# Reading a nanobody interface: variants against a mycobacterial IPT/TIG domain

The target is an IPT/TIG domain-containing protein from Mycobacterium; the sequence shown may be one domain of it.

Target sequence: MANDAPDAPAPPPQPAPPAGPVITAVGGRVLITGAGFLPNHSVTVRITRAGDDIADYLTYTTDADGRLSATLPPTAVAETAQIAASDHRPDPHGDHGLLWSNTVTVADGA

The binder is a nanobody, a single antibody domain that usually makes most of its contacts through three loops, CDR1 to CDR3.

Starting nanobody: QVQLVESGGGLVQPGRSLRLSCAASGYTIRNSLLAWYRQAPGKQRELVASIFPNGFSNYADSVKGRFTISRDNGKNTVYLQMNSLKPEDTAVYYCNVNTSSYWGQGTQVTVSS

Co-folded model of the target and the binder:
């Protein structure tokens, strides 16, 4: 299997994603969806804009399946921003001792 | 410009209490994650407690049950109530807003017999 070397090399294997919730920016810039959160639970969405030393933290609630659907204020993502979310489960290695989702980047100009 | 001024530190005996305050200016903290960090000599700065705008608070295991973080958005201030202080709580304490890169001078807490 890996003994055959005549074709273009495959990309290197990526590490497994960390356990925990996952978010995605959908379509435009203002809708963030996610899964793997606690159900019916408060979620903090952190928005860090490029060149901004201060993040914004917004509050949303997951549905009964632990899914997040967060419509962000357009002003919060008017610039390129990095977005992550937490349902506040503990993680001693996470920011503020909490488990955070992956980070998604939304570019400005949308 | 965000400015953070910590106060309320001092020298106390083990088992006593202190209340730290951090007044913010140049930024309204209502939608901010607020945190207290501490740094003991020769150690890295570590998170002590944090409080989100929705009121959720989290604590380092070493202080859980003894320290309480709170916020007063009307005074633009975050507090750390430190009860049952131990010598290992000795450190310079810093507040922080939204994981910013700004770190003020801090306030020294020394717990010694």
């Amino acid at each position: 299997m890996a003994n055959d070397a005549p074709d273009a090399p495959a990309p290197p294997p990526q590490p497994a994603p960390p356990a925990g919730p996952v978010i995605t920016a959908v379509g435009g810039r203002v809708l963030i969806t996610g899964a793997g959160f606690l159900p019916n639970h408060s979620v903090t969405v952190r928005i860090t804009r490029a060149g901004d030393d201060i993040a914004d933290y917004l509050t949303y609630t997951t549905d009964a399946d632990g899914r997040l659907s967060a419509t962000l204020p357009p002003t919060a993502v008017a610039e390129t921003a990095q977005i992550a979310a937490s349902d506040h489960r503990p993680d001693p290695h996470g920011d503020h001792g909490l488990l955070w989702s992956n980070t998604v980047t939304v570019a400005d100009g949308a | 410009q965000v400015q953070l001024v910590e106060s309320g530190g001092g020298l106390v005996q083990p088992g006593r209490s202190l209340r730290l305050s951090c007044a913010a200016s140049g930024y309204t903290i209502r939608n901010s994650l607020l945190a207290w960090y501490r740094q003991a000599p020769g150690k890295q700065r570590e998170l002590v407690a944090s409080i989100f705008p929705n009121g959720f608070s989290n604590y380092a295991d070493s202080v859980k049950g003894r320290f309480t973080i709170s916020r007063d958005n009307g005074k633009n201030t975050v507090y750390l109530q430190m009860n049952s202080l131990k010598p290992e709580d000795t450190a310079v304490y810093y507040c922080n807003v939204n994981t910013s890169s700004y770190w003020g001078q801090g306030t020294q807490v020394t717990v010694s017999s």

Residues are numbered sequentially along each chain, not by an antibody scheme. Everything below, structures and outcomes alike, was computed; no binding was measured in the laboratory.

The site on the target combines strand residues (Ser42, Thr44, Asp56, Tyr57, Leu58, Thr59) with loop residues (Asp53, Ile54, Ala55, His88, His96, Leu98, Trp100). It is a mixed surface: greasy and aromatic patches, polar strand positions, three histidines or near neighbors of them, and an acidic residue at Asp53.

In the starting model, CDR1 places Tyr27 against the target's Ile54 and Leu33 against Tyr57 and His96, while Asn31 pairs backbone to backbone with Tyr57. In CDR2, Phe52 and Phe56 cover His88 and Leu98, Pro53 rests on Tyr57, and Asn54 hydrogen-bonds to Ser42. CDR3 runs along Asp53, Ile54, Ala55, Tyr57 and His96. This nanobody is the first working design. Each variant is compared with the working design of the moment, and replaces it only if its predicted affinity is higher.

## 1. Ser100His

Ser100, in CDR3, packed against the target's Asp53. Ser100His put a larger, aromatic side chain there. Predicted affinity hardly moved, and the working design kept Ser100. The histidine made no steady contact with the target. Its neighbor Ser101 exchanged its hydrogen bonds to Asp53 for packing and a bond to that residue's backbone, while Thr99 gained one to His96. These gains and losses may roughly cancel.

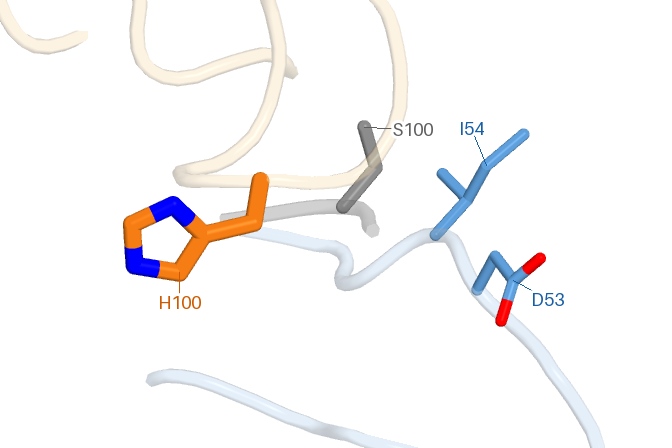
Close-up of Ser100His near the target's Asp53 and Ile54, with the old side chain gray, the new one orange and the target's residues blue. In every panel, a dashed line is a polar contact in that particular model; the text follows the consensus of the predictions, so the two can differ.

## 2. Ser32Gln

Ser32, in CDR1, only grazed the target's Tyr57. Ser32Gln offered a longer side chain, still polar and uncharged. The prediction was again about level, so Ser32 stayed. Gln32 did reach the target, packing on Ile54, but the backbone hydrogen bond from Ser101 to Asp53 disappeared. A polar side chain against greasy Ile54 is probably a modest gain at best.

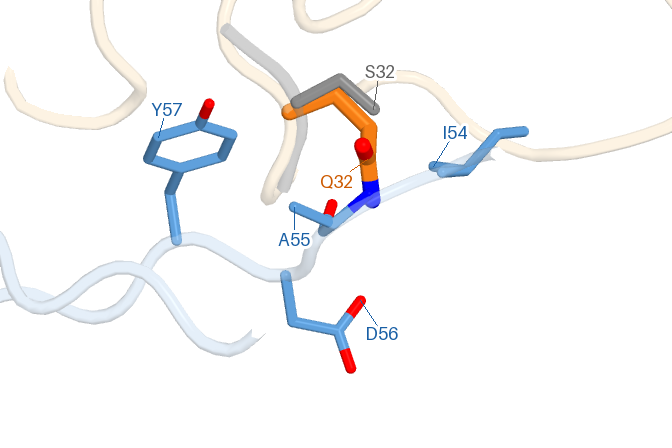
Close-up of Ser32Gln with the target's Ile54, Ala55, Asp56 and Tyr57.

## 3. Asn54Gln

Asn54, in CDR2, hydrogen-bonded to the target's Ser42 and packed on Thr59. Asn54Gln kept the same amide group on a chain one carbon longer. Predicted affinity stayed about where it was, and Asn54 was retained. Gln54 bonded to Thr44 instead of Ser42 and packed on both Thr59 and His88. Elsewhere, Ser50 and Thr99 gained hydrogen bonds to His96 and Tyr57, while Asn31 lost its backbone pairing with Tyr57 and Phe52 its packing there. The amide apparently found an equivalent partner among the strand's polar residues.

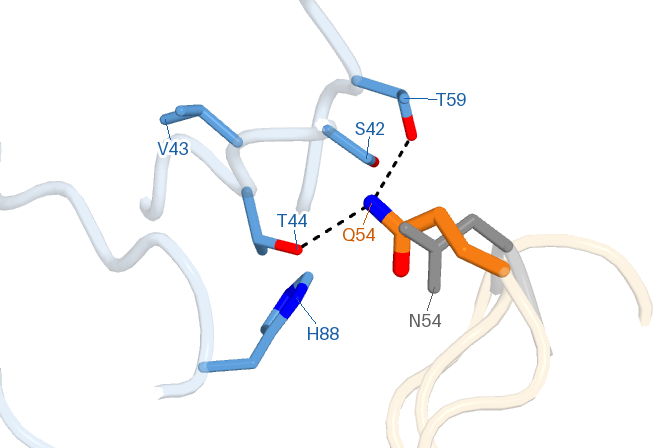
Close-up of Asn54Gln with the target's Ser42, Val43, Thr44, Thr59 and His88.

## 4. Asn54Arg

The same CDR2 residue, with its bond to Ser42 and packing on Thr59, was next exchanged for a long, positively charged one: Asn54Arg. Predicted affinity fell, and Asn54 remained in the working design. The model gave no trustworthy placement for this variant, so its contacts cannot be read. Since glutamine was tolerated here, the arginine's charge or extra bulk is the likelier problem than a modest increase in length.

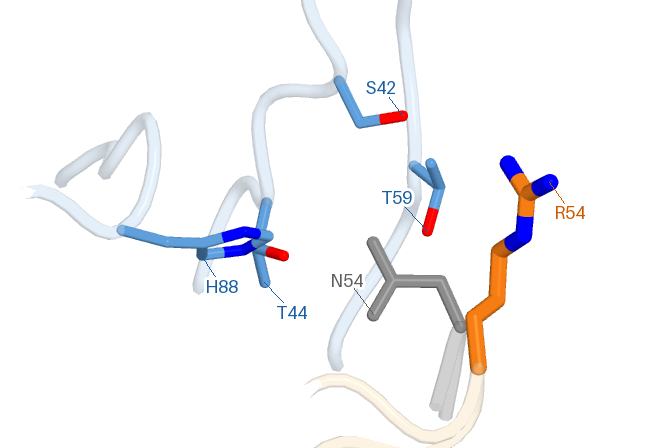
Close-up of Asn54Arg with the target's Ser42, Thr44, Thr59 and His88.

## 5. Ser100Lys

Back in CDR3, Ser100 packed on the target's Asp53, an acidic residue. Ser100Lys brought a positive charge close to that negative one. On paper the pairing is attractive, yet the prediction came out about even, and Ser100 was kept. Lys100 made only slight contact with Asp53, and both of Ser101's hydrogen bonds to Asp53 were lost. Opposite charges nearby seem to have been worth little without a settled contact.

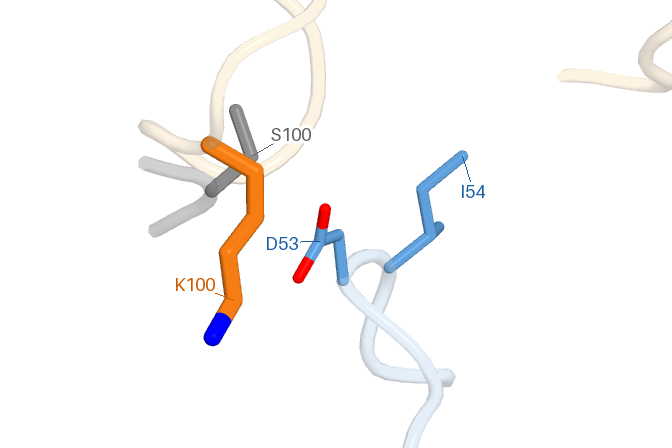
Close-up of Ser100Lys with the target's Asp53 and Ile54.

## 6. Leu33Met

Leu33, in CDR1, packed on the target's Tyr57 and His96. Leu33Met swapped one greasy side chain for another, more flexible one. There was no real change in predicted affinity, and Leu33 stayed. Met33 touched the same two residues, which fits the level result: both side chains are nonpolar and similar in size.

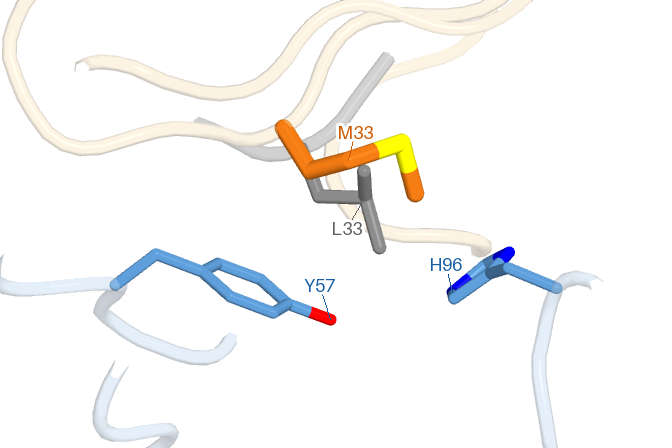
Close-up of Leu33Met with the target's Tyr57 and His96.

## 7. Leu33Thr

At the same position, facing Tyr57 and His96, Leu33Thr introduced a smaller side chain carrying a hydroxyl group. Predicted affinity fell, so leucine held its place. No reliable pose emerged, and the new contacts are unknown. A plausible reason is that threonine offers less greasy surface to the two aromatic rings than leucine or methionine does.

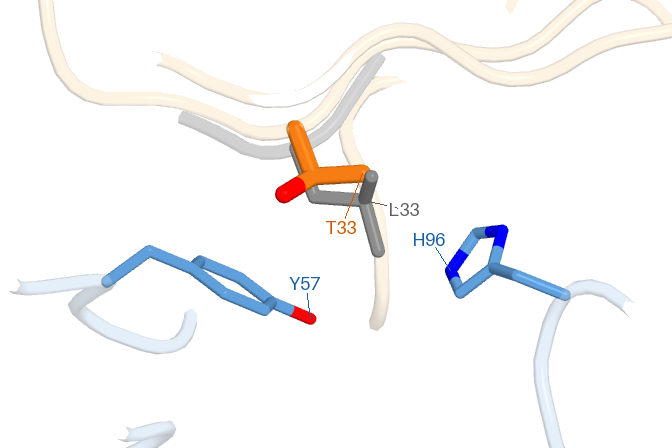
Close-up of Leu33Thr with the target's Tyr57 and His96.

## 8. Ser100Tyr

Ser100, packed on Asp53, was now replaced by a large aromatic residue with a hydroxyl: Ser100Tyr. This variant was predicted to bind less well than the working design, which kept its serine. The model did not settle on a dependable arrangement. Histidine and lysine had been tolerated here, so size alone is not a complete explanation, though tyrosine's bulky ring may be harder to accommodate.

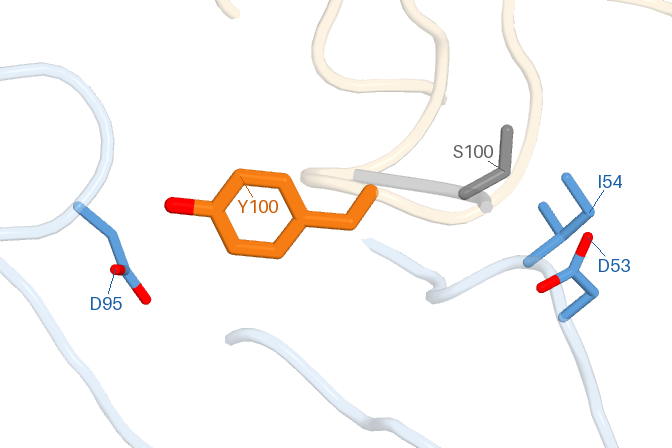
Ser100Tyr laid onto the earlier design's pose, with the target's Asp53, Ile54 and Asp95.

## 9. Asn31Met

Asn31, in CDR1, held the target's Tyr57 through a backbone-to-backbone hydrogen bond. Asn31Met replaced a polar side chain with a greasy one and left the backbone in place. Predicted affinity was essentially unchanged, and Asn31 stayed. The backbone bond survived, and Met31 also packed on Leu58. That greasy contact makes chemical sense, but it brought no clear predicted benefit.

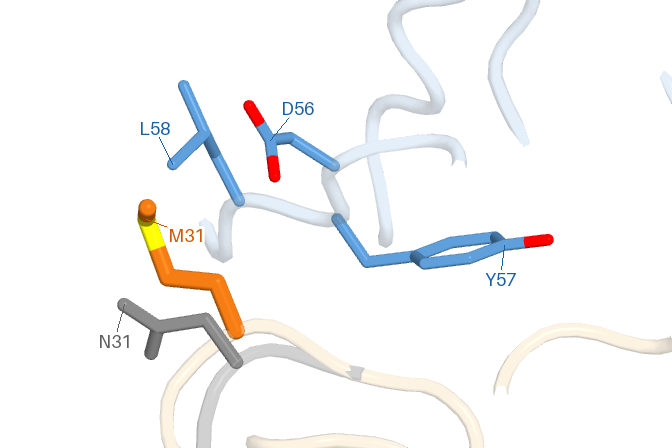
Close-up of Asn31Met with the target's Asp56, Tyr57 and Leu58.

## 10. Pro53Ile

Pro53, in CDR2, packed on the target's Tyr57. Pro53Ile kept the position greasy but replaced proline's rigid ring with a branched, open chain. Predicted affinity fell, and Pro53 was retained. With no confident model of the variant, the contacts cannot show why. Greasiness alone was evidently not enough; proline's stiffness, which restrains the loop's backbone, may matter too.

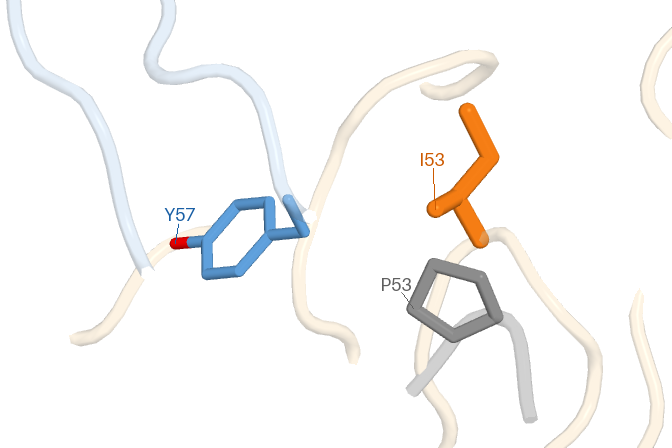
Close-up of Pro53Ile with the target's Tyr57.

## 11. Asn98Ser

Asn98, in CDR3, was well engaged: it packed on the target's Ile54, Ala55 and Tyr57 and hydrogen-bonded to the backbone of Ala55. Asn98Ser substituted a smaller polar side chain. Predicted affinity rose, and Ser98 was carried forward into the working design. The contacts do not explain this, because Ser98 made only light contact with Ala55, Tyr57 and His96, and the hydrogen bond was gone. A side chain with more contacts is not automatically the better one.

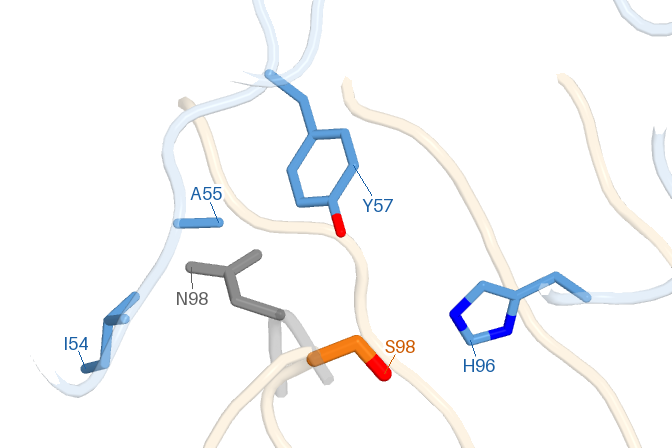
Close-up of Asn98Ser with the target's Ile54, Ala55, Tyr57 and His96.

## 12. Pro53Ser

With Ser98 in place, attention returned to Pro53 and its packing on Tyr57. Pro53Ser gave up the ring for a small, polar, flexible residue. Predicted affinity fell a long way, and proline stayed. Again no pose could be trusted. Serine lacks both proline's greasy surface and its rigidity, and losing the two together would fit the size of the drop.

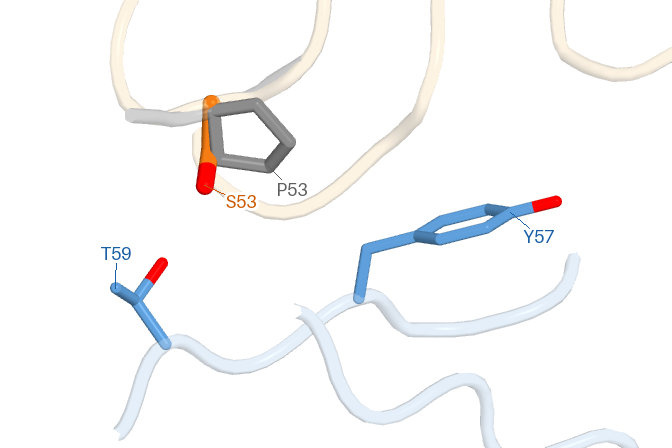
Pro53Ser laid onto the earlier design's pose, with the target's Tyr57 and Thr59.

## 13. Thr99Asp

In the working design, Thr99 of CDR3 made only passing contact with the target's Asp53, Ala55 and Tyr57. Thr99Asp introduced a negative charge. Predicted affinity rose, and Asp99 joined Ser98 in the working design. Asp99 hydrogen-bonded to His96 and packed on it. Ser50 also gained a hydrogen bond to His96, Leu47 packed there, and Ser98 now packed on Ile54. An acid suits a histidine, which can bond to it and may carry a positive charge, so this new pairing is a likely contributor.

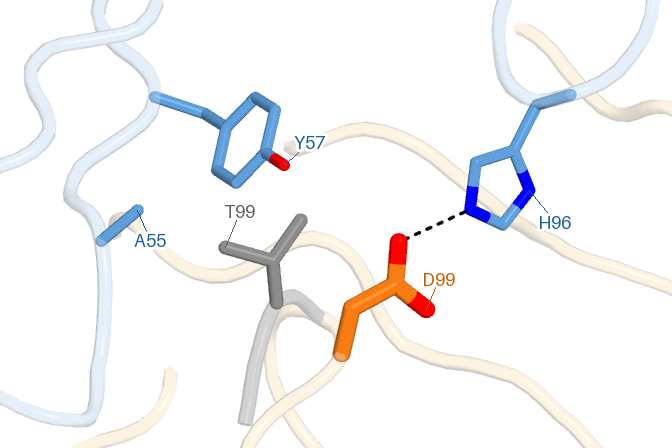
Close-up of Thr99Asp with the target's Ala55, Tyr57 and His96.

## 14. Ser50Tyr

Ser50, in CDR2, hydrogen-bonded to the target's His96. Ser50Tyr put a large aromatic ring with its own hydroxyl in that place. Predicted affinity rose by a wide margin, and Tyr50 was carried forward with Ser98 and Asp99. Tyr50 packed on His96 and hydrogen-bonded to its backbone, while Phe52 gained packing on His88. Some contacts with His96 were given up: packing by Leu47 and Asp99, and a bond from Asn58 to its backbone. Tyrosine's ability to stack greasy surface on the histidine while still hydrogen-bonding probably outweighed them.

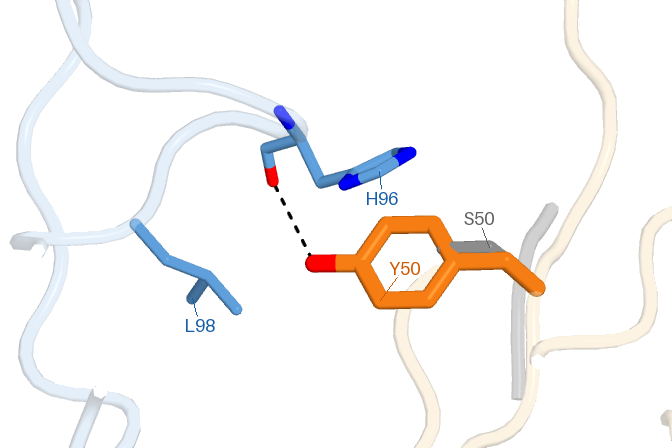
Close-up of Ser50Tyr with the target's His96 and Leu98.

## 15. Leu33Ile

Leu33 still packed on Tyr57 and His96 in the updated working design. Leu33Ile kept the same atoms but moved the branch point closer to the backbone. Predicted affinity stayed level, and Leu33 remained. Ile33 touched the same pair of residues. Asp99 gained a hydrogen bond to Tyr57, while Phe52 lost its packing on Tyr57 and Ser98 its contacts with Ile54 and Ala55's backbone. As with methionine, preserving the greasy character appears to be what counted.

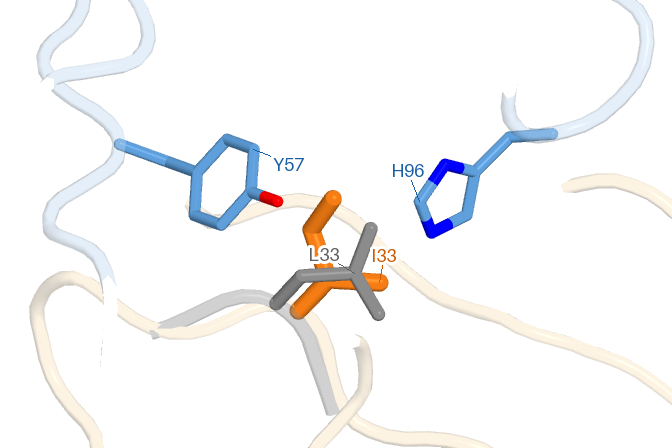
Close-up of Leu33Ile with the target's Tyr57 and His96.

## 16. Asn31Trp

Asn31 now packed on the target's Asp56 and Leu58 as well as pairing with Tyr57 through its backbone. Asn31Trp introduced the largest natural side chain. The prediction was about the same, and Asn31 stayed. Trp31 kept all of those contacts and added packing on Pro73. The extra surface bought no clear gain, much as with methionine, perhaps because the backbone bond does not depend on the side chain.

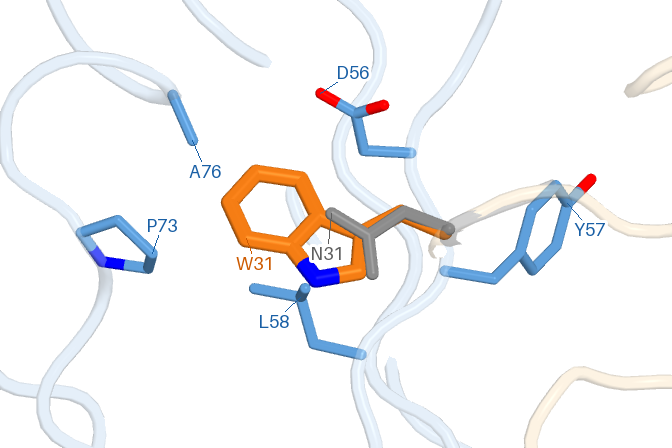
Close-up of Asn31Trp with the target's Asp56, Tyr57, Leu58, Pro73 and Ala76.

## 17. Asn54Ser

Asn54 continued to bond to Ser42 and pack on Thr59. Asn54Ser shortened the side chain but left it polar. Predicted affinity was nearly unchanged, and Asn54 was kept. Ser54 still packed on Thr59, though the bond to Ser42 was lost. That single hydrogen bond therefore seems to contribute little in the prediction, as may happen when a polar contact merely replaces one with water.

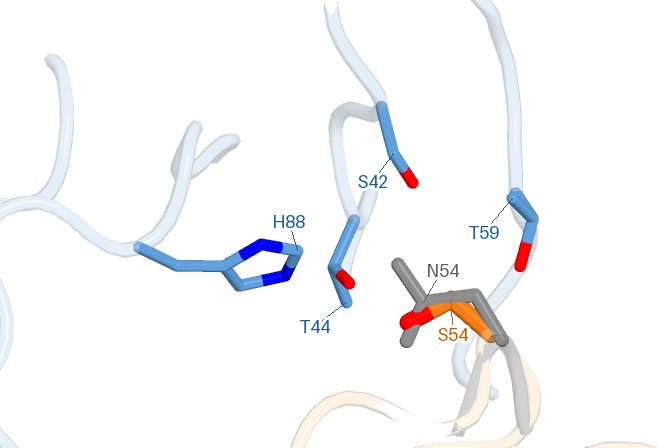
Close-up of Asn54Ser with the target's Ser42, Thr44, Thr59 and His88.

## 18. Ser98Arg

By this stage Ser98 packed on the target's Ile54 and Ala55 and hydrogen-bonded to Ala55's backbone. Ser98Arg replaced it with a long, positively charged side chain. Predicted affinity came out about equal, and Ser98 stayed. Arg98 left those contacts and packed on His96 instead, while Phe52 lost its packing on His88. One set of contacts seems to have been traded for another of similar worth.

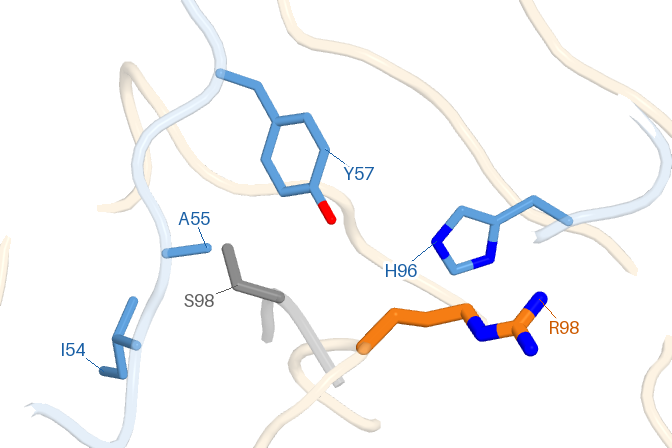
Close-up of Ser98Arg with the target's Ile54, Ala55, Tyr57 and His96.

## The final design

The best design overall is the one reached with Ser50Tyr. It carries three substitutions, Asn98Ser, Thr99Asp and Ser50Tyr, and its predicted affinity is far higher than that of the starting nanobody.

Final nanobody: QVQLVESGGGLVQPGRSLRLSCAASGYTIRNSLLAWYRQAPGKQRELVAYIFPNGFSNYADSVKGRFTISRDNGKNTVYLQMNSLKPEDTAVYYCNVSDSSYWGQGTQVTVSS

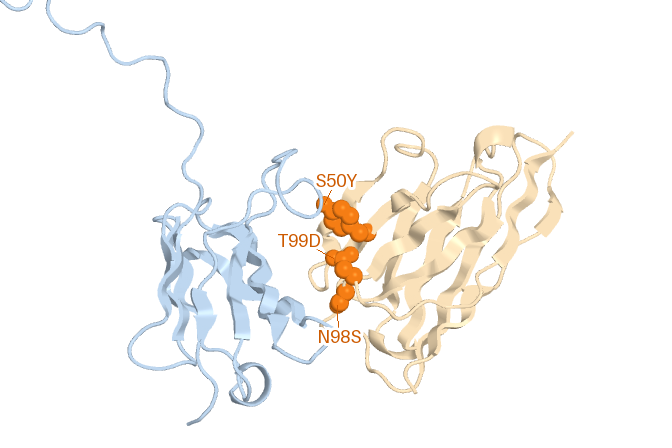
The whole final complex, with the target pale blue, the binder pale orange and the side chains that differ from the start shown as orange spheres.

## What this target wants from a binder

The predictions favor building around the target's His96. An aromatic residue with a hydroxyl at binder position 50 gave the largest predicted gain, and an acid at position 99 gave a smaller one. Each was tried only once, so tyrosine and aspartate are good choices rather than proven optima.

Tyr57 calls for greasy contact. Position 33 accepted leucine, methionine or isoleucine but not threonine, so it should stay nonpolar. Position 53 should stay proline: isoleucine weakened the prediction and serine weakened it severely. Phe52 and Phe56, which cover His88 and Leu98, were never varied; their contacts argue for keeping them, but no variant tests it.

Along the polar strand, position 54 does well with a small or medium uncharged polar side chain; arginine is best avoided. Near Asp53, position 100 tolerated histidine and lysine without benefit, and tyrosine was unfavorable, so serine is a sensible default. Position 98 improved on going from asparagine to serine, for reasons the contacts leave open, and arginine did equally well later. Positions 31 and 32 were permissive, and added bulk there brought contacts without a clear predicted gain.

The broader lesson is that counting contacts is a poor guide by itself. In these predictions, matching the chemistry of His96 and preserving the greasy support on Tyr57 mattered more than touching additional residues.